The site on this bacterial S1 motif domain-containing protein posed a problem of mixed chemistry. Across its strands and loops, aromatic and aliphatic side chains lay beside acids and bases, so a binder had to cover nonpolar surface without stranding the charges around it.

Target sequence: MQKALAIIQDICREVELDRIYLGKVKKIVEFGAFVEVLPNTEGLLHISQIAESRIRSVQDVLTEGDEVLVKVIEVDGSGKMRLSRKMALRDQPALADKEKLKNPQAANPPRA

Starting design, a 94-residue helical minibinder: SSVERMVRSFRSLSPEELYTYFRFAPPDLKEDVEGDDVDEDLVEYFRAQREAFARFRRTRRARRLSRRLRREMDDFGRSLDEMLEELERRARRQ

Every structure and outcome here was computed by structure prediction, and none was measured in an assay. Mutations always refer to the binder, and each design was built from the best design so far and compared with it.

## Design 1: L29Y + Q49E

Neither L29 in the binder's second helix nor Q49 in its third had a steady contact with the target. Mutating both left the modelled interface about as good as before, and the starting design was retained. The new tyrosine packed against target H46 and I47, and binder P26 also reached H46, while the glutamate made no lasting contact. The added contacts brought no evident net benefit.

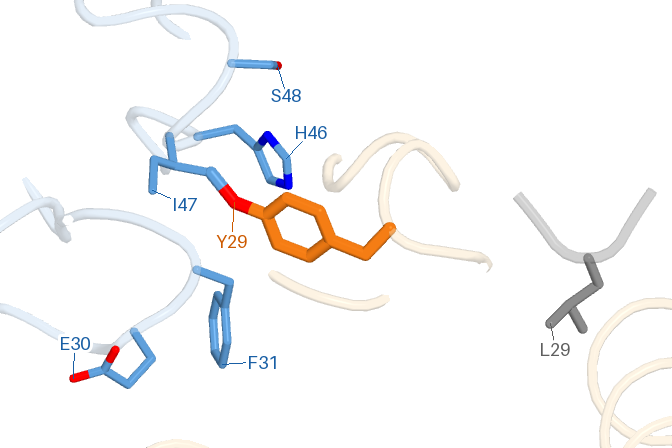
L29Y near target H46 and I47, with the old binder laid onto the new pose, the old side chain gray, the new one orange and target residues blue. The close-ups each come from a single predicted structure, whose polar contacts are dashed; the description keeps to bonds found in a majority of the models.

## Design 2: R5L + L13R

Binder R5, in the first helix, formed a salt bridge with target E30, and L13, in the following loop, lay against target F31 and F34. The design was predicted to bind far worse. No reliable pose emerged. Removing an ion pair and placing a charge against aromatic rings could each have been costly, but the two effects could not be separated.

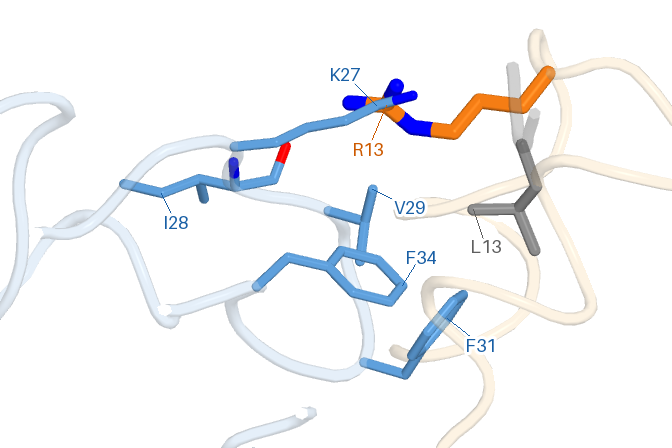
L13R overlaid on the earlier design's pose, with target V29, F31 and F34.

## Design 3: E17D + F24L

In the second helix, E17 paired with target K27 and touched F34, close to the like charge of E42. Binder F24 lay against target E74, D76, K80, M81 and R82 and made a backbone hydrogen bond to R82. The modelled interface deteriorated sharply, leaving the binder's placement uncertain. Both replacements were smaller, and either may have fallen short of its partners.

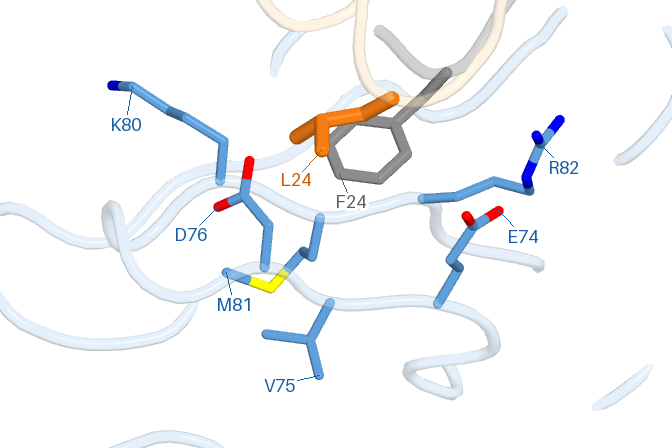
F24L overlaid on the earlier design's pose, with target D76, K80, M81 and R82.

## Design 4: R5D + S12D

Two acids entered the first helix, replacing R5, the partner of target E30, and S12, which hydrogen-bonded to target K27 through backbone and side chain. The pair was computed to be strongly unfavorable. D5 faced E30 with a like charge, D12 kept only the backbone bond, and binder R61 lost its bond to target S78. Repulsion at E30 was a plausible contributor.

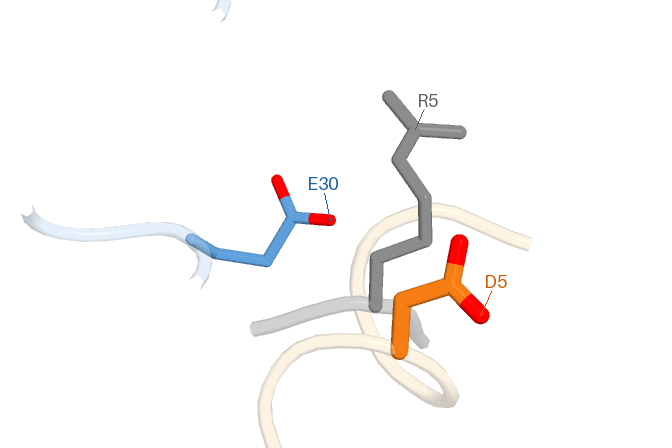
R5D beside target E30.

## Design 5: S9G

Binder S9, in the first helix, rested on target V29 and F31 and hydrogen-bonded to the backbone of E30. The predicted effect of glycine was large and negative. G9 hardly reached V29 or F31 and had no hydroxyl to offer. The serine probably supplied both a close fit and a polar anchor, and glycine may also have loosened the helix.

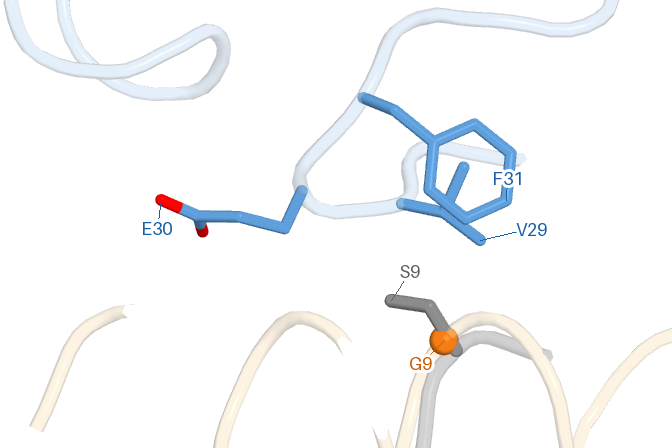
S9G with target V29, E30 and F31.

## Design 6: R5M + R61E

Methionine replaced the arginine paired with target E30. Glutamate replaced R61, a fourth-helix residue that hydrogen-bonded to target S78 near the like charge of K80. Predicted binding became much worse. M5 still touched E30 but could not pair with its charge, and E61 only grazed S78, which binder Y19 now contacted. The missing salt bridge was again a suspect, though not an isolated one.

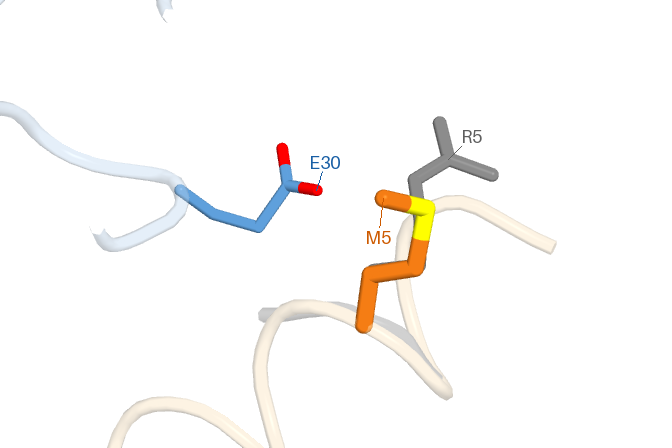
R5M beside target E30.

## Design 7: F24W

Tryptophan alone replaced F24, whose ring lay against target E74, D76 and K80 through R82. The modelled interface deteriorated severely, and no dependable pose was found. The larger, rigid indole may have been too bulky for this patch.

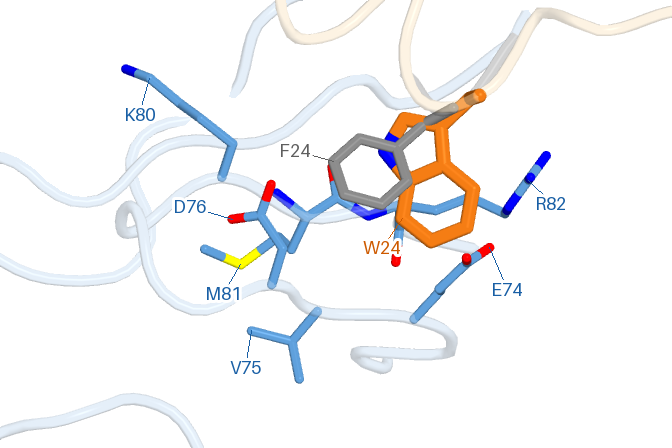
F24W overlaid on the earlier design's pose, with target E74, D76, K80 and R82.

## Design 8: S12W

Binder S12, with its two hydrogen bonds to target K27, became tryptophan. This mutation was computed to be highly unfavorable. W12 preserved the backbone bond and packed against K27, but the side-chain bond disappeared. The contacts did not fully explain so large a loss, although the results with aspartate and tryptophan were both consistent with a preference for a small, neutral residue.

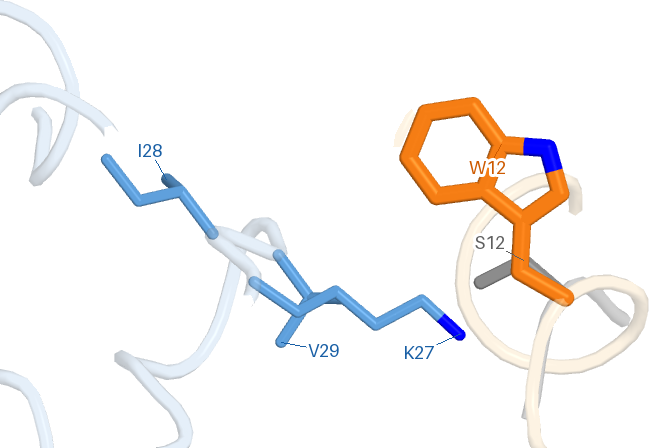
S12W with target K27, I28 and V29.

## Design 9: R61Y

Tyrosine replaced binder R61, the hydrogen-bond partner of target S78 and neighbor of K80. The predicted effect was neutral, and the starting design remained the best so far. Y61 made no persistent contact. Either the bond to S78 was worth little, or its loss was offset by removing a positive charge near K80.

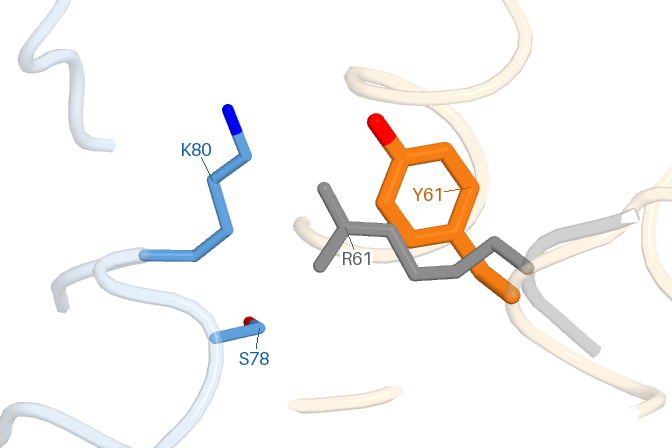
R61Y with target S78 and K80.

## Design 10: R5Y

Here the arginine that paired with target E30 was the only residue mutated. The design was predicted to bind much worse. Y5 packed on E30 without forming an ion pair. Since every design lacking R5 had fared badly, this single mutation suggested that E30 needed a positive partner and that packing was no substitute.

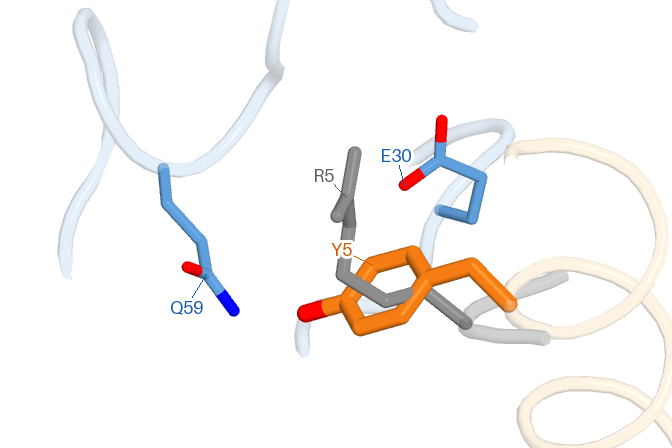
R5Y with target E30 and Q59.

## Design 11: E17Q + P27A

Binder E17 touched target F34 and sat between the opposite charge of K27 and the like charge of E42. P27, also in the second helix, had no steady target contact. The modelled interface improved, and this became the best design so far.

Q17 hydrogen-bonded to both K27 and E42 while staying against F34, and A27 packed on target R82. Among other shifts, binder Y21 reached target L44, S12 lost its side-chain bond to K27, and R23 lost its salt bridge to E74. An amide can donate and accept hydrogen bonds, which probably suited a position between opposite charges, and alanine may have regularized the helix. Neither mutation could be credited alone.

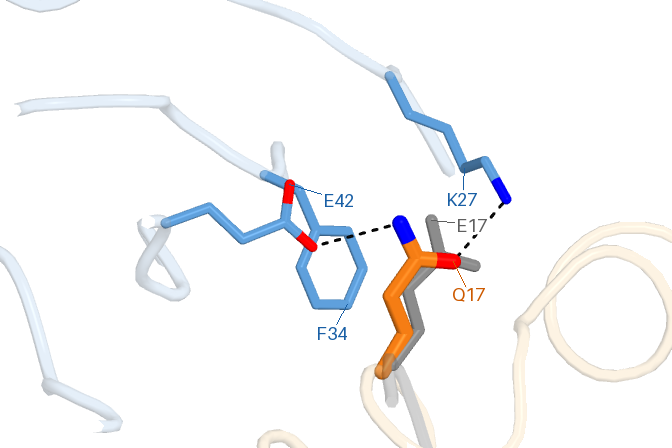
E17Q with target K27, F34 and E42.

## Design 12: F24L + Y45D

With E17Q + P27A carried forward, binder F24 contacted target E74, K80, M81 and R82, while Y45, in the third helix, touched target F31 and hydrogen-bonded to H46. The two mutations were computed to be very unfavorable, and the binder could not be placed with confidence. Branched leucine may have fitted poorly, or aspartate may have been too short and polar to replace the tyrosine.

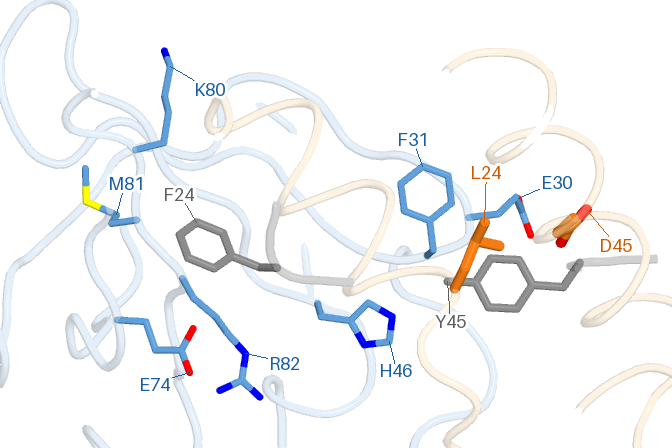
F24L + Y45D overlaid on the earlier design's pose, with target F31, H46, M81 and R82.

## Design 13: F10N

Binder F10, in the first helix, packed against target F31. With asparagine there, the modelled interface deteriorated greatly. N10 had no stable contact, and binder M6 and S9 lost their contacts with target E30. New salt bridges, from binder R8 to E30 and R23 to E74, did not compensate. The phenyl ring probably both covered F31 and held the helix in position.

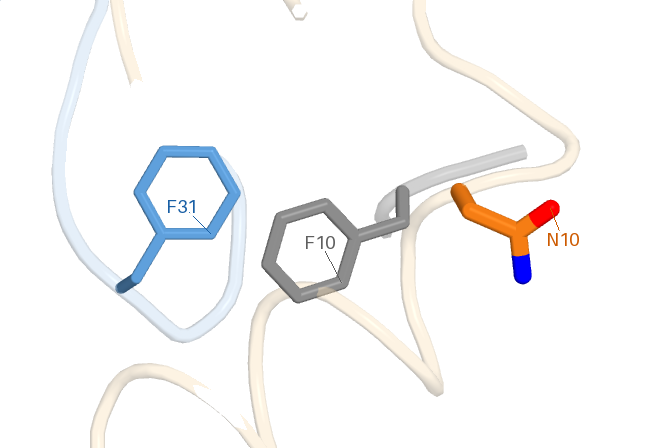
F10N beside target F31.

## Design 14: D32S

Binder D32, in the second helix, formed a salt bridge with target R54. Serine was predicted to bind worse. It merely brushed target H46 and S48, and extra packing by binder T20 and F24 did not make up the difference. Loss of the charge pairing was the likely cause.

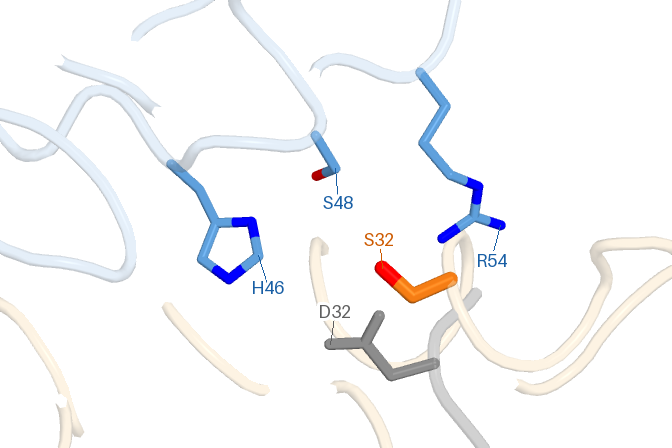
D32S with target H46, S48 and R54.

## Design 15: L13F + Y21W

Binder L13 lay against target F31 and F34, and Y21, in the second helix, against F31 and L44. Enlarging both left predicted binding essentially unchanged, so neither mutation was kept. F13 additionally reached target V29 and W21 reached H46, but binder Y45 lost contact with F31. This nonpolar region seemed to accommodate larger rings without rewarding them.

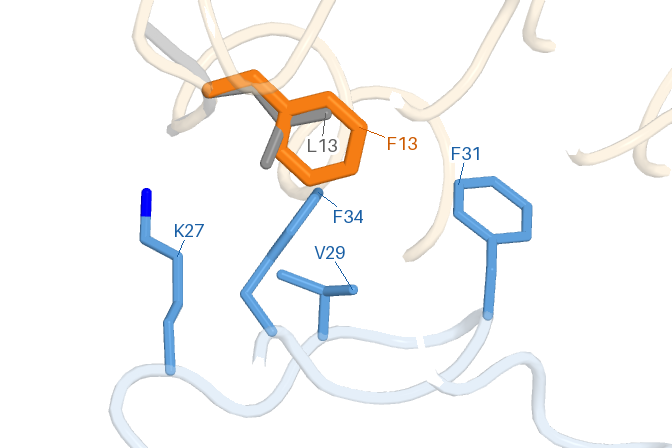
L13F with target V29, F31 and F34.

## Design 16: Y45I

Isoleucine replaced binder Y45, which touched target F31 and hydrogen-bonded to H46. The predicted effect was negative. I45 made no steady contact, and the packing of binder Y21 on L44 and A27 on R82 also vanished, although Y19 gained a bond to target S78. Hydrophobicity alone was apparently insufficient without tyrosine's reach and hydroxyl.

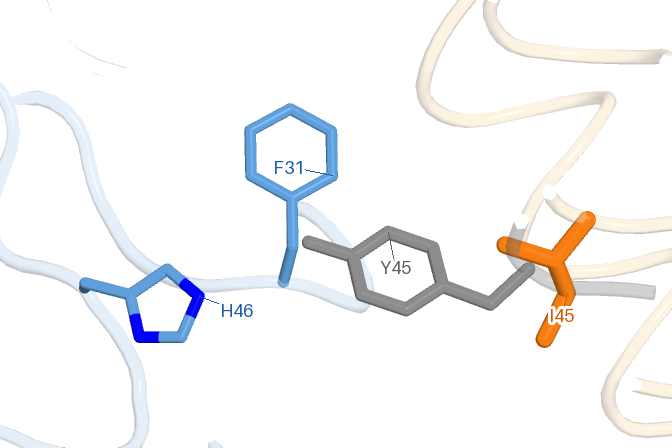
Y45I with target F31 and H46.

## Design 17: A27E + R68E

Binder A27 packed on target R82, whereas R68, in the fifth helix, had no regular contact. The double mutant was predicted to bind far worse. E27 scarcely touched target E74 or R82 and formed no salt bridge, binder D28 lost its packing on R82, and E68 stayed unengaged. An acid near E74 may have been unwelcome, though the charge reversal at 68 could also have contributed.

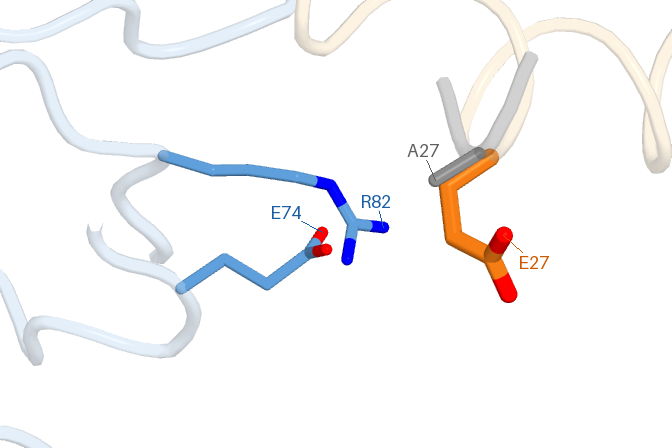
A27E with target E74 and R82.

## Design 18: F24M

Methionine replaced binder F24, which lay against target E74, K80, M81 and R82. The design was predicted to bind better, and the mutation was kept. M24 held on to K80, M81 and R82, left E74, and added L44 and D76. Binder D28 and E31 gained hydrogen bonds to target Q49, while Q17 lost its bond to K27. A flexible, unbranched chain could probably follow this surface more closely than phenylalanine, bulky tryptophan or branched leucine, though leucine was never tried alone.

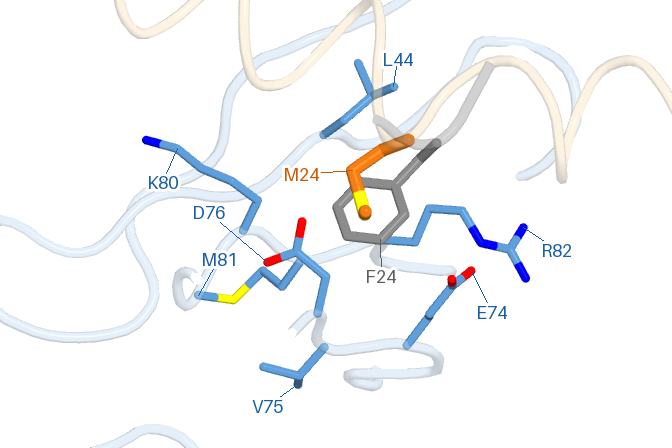
F24M with target L44, D76, K80, M81 and R82.

## What the target favored

The best design overall carried E17Q + F24M + P27A. It had a confidently modelled interface and was predicted to bind far better than the start.

Final sequence: SSVERMVRSFRSLSPEQLYTYFRMAPADLKEDVEGDDVDEDLVEYFRAQREAFARFRRTRRARRLSRRLRREMDDFGRSLDEMLEELERRARRQ

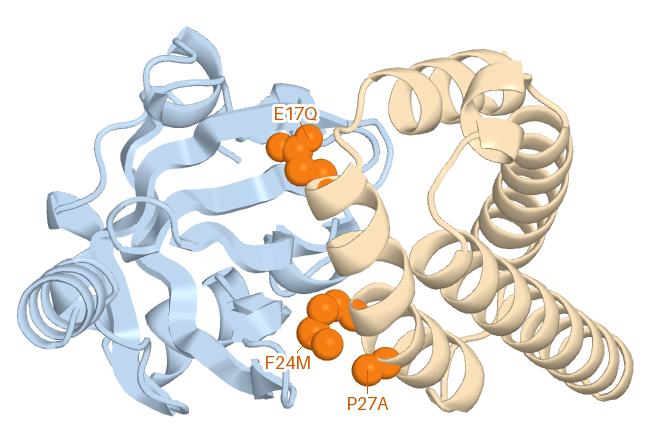
The final complex, with the target pale blue, the binder pale orange and the side chains that differ from the start as orange spheres.

Along the first helix, the predictions favored arginine at binder position 5 opposite target E30, serines at 9 and 12 beside the target's K27–F31 stretch, and phenylalanine at 10 on F31. Nonpolar or aromatic residues at 13 and 21 covered the surface formed by target F31, F34 and L44, with no computed gain from extra size.

Farther along, they favored flexible methionine at 24 and, as a pair, glutamine at 17 near target E42 with alanine at 27 against R82. Tyrosine at 45 served target H46. Aspartate was preferred to serine at 32, although binder D39 was the partner of target R54 in the final model. Positions 29, 49 and 61 appeared tolerant of the mutations that left the prediction unchanged.

The predictions argued against removing the charge at 5, placing glycine at 9 or a small polar residue at 10, putting tryptophan at 12 or 24, and, less certainly, adding acids near target E30 or E74. Matching shape and charge appeared to matter more than adding contacts.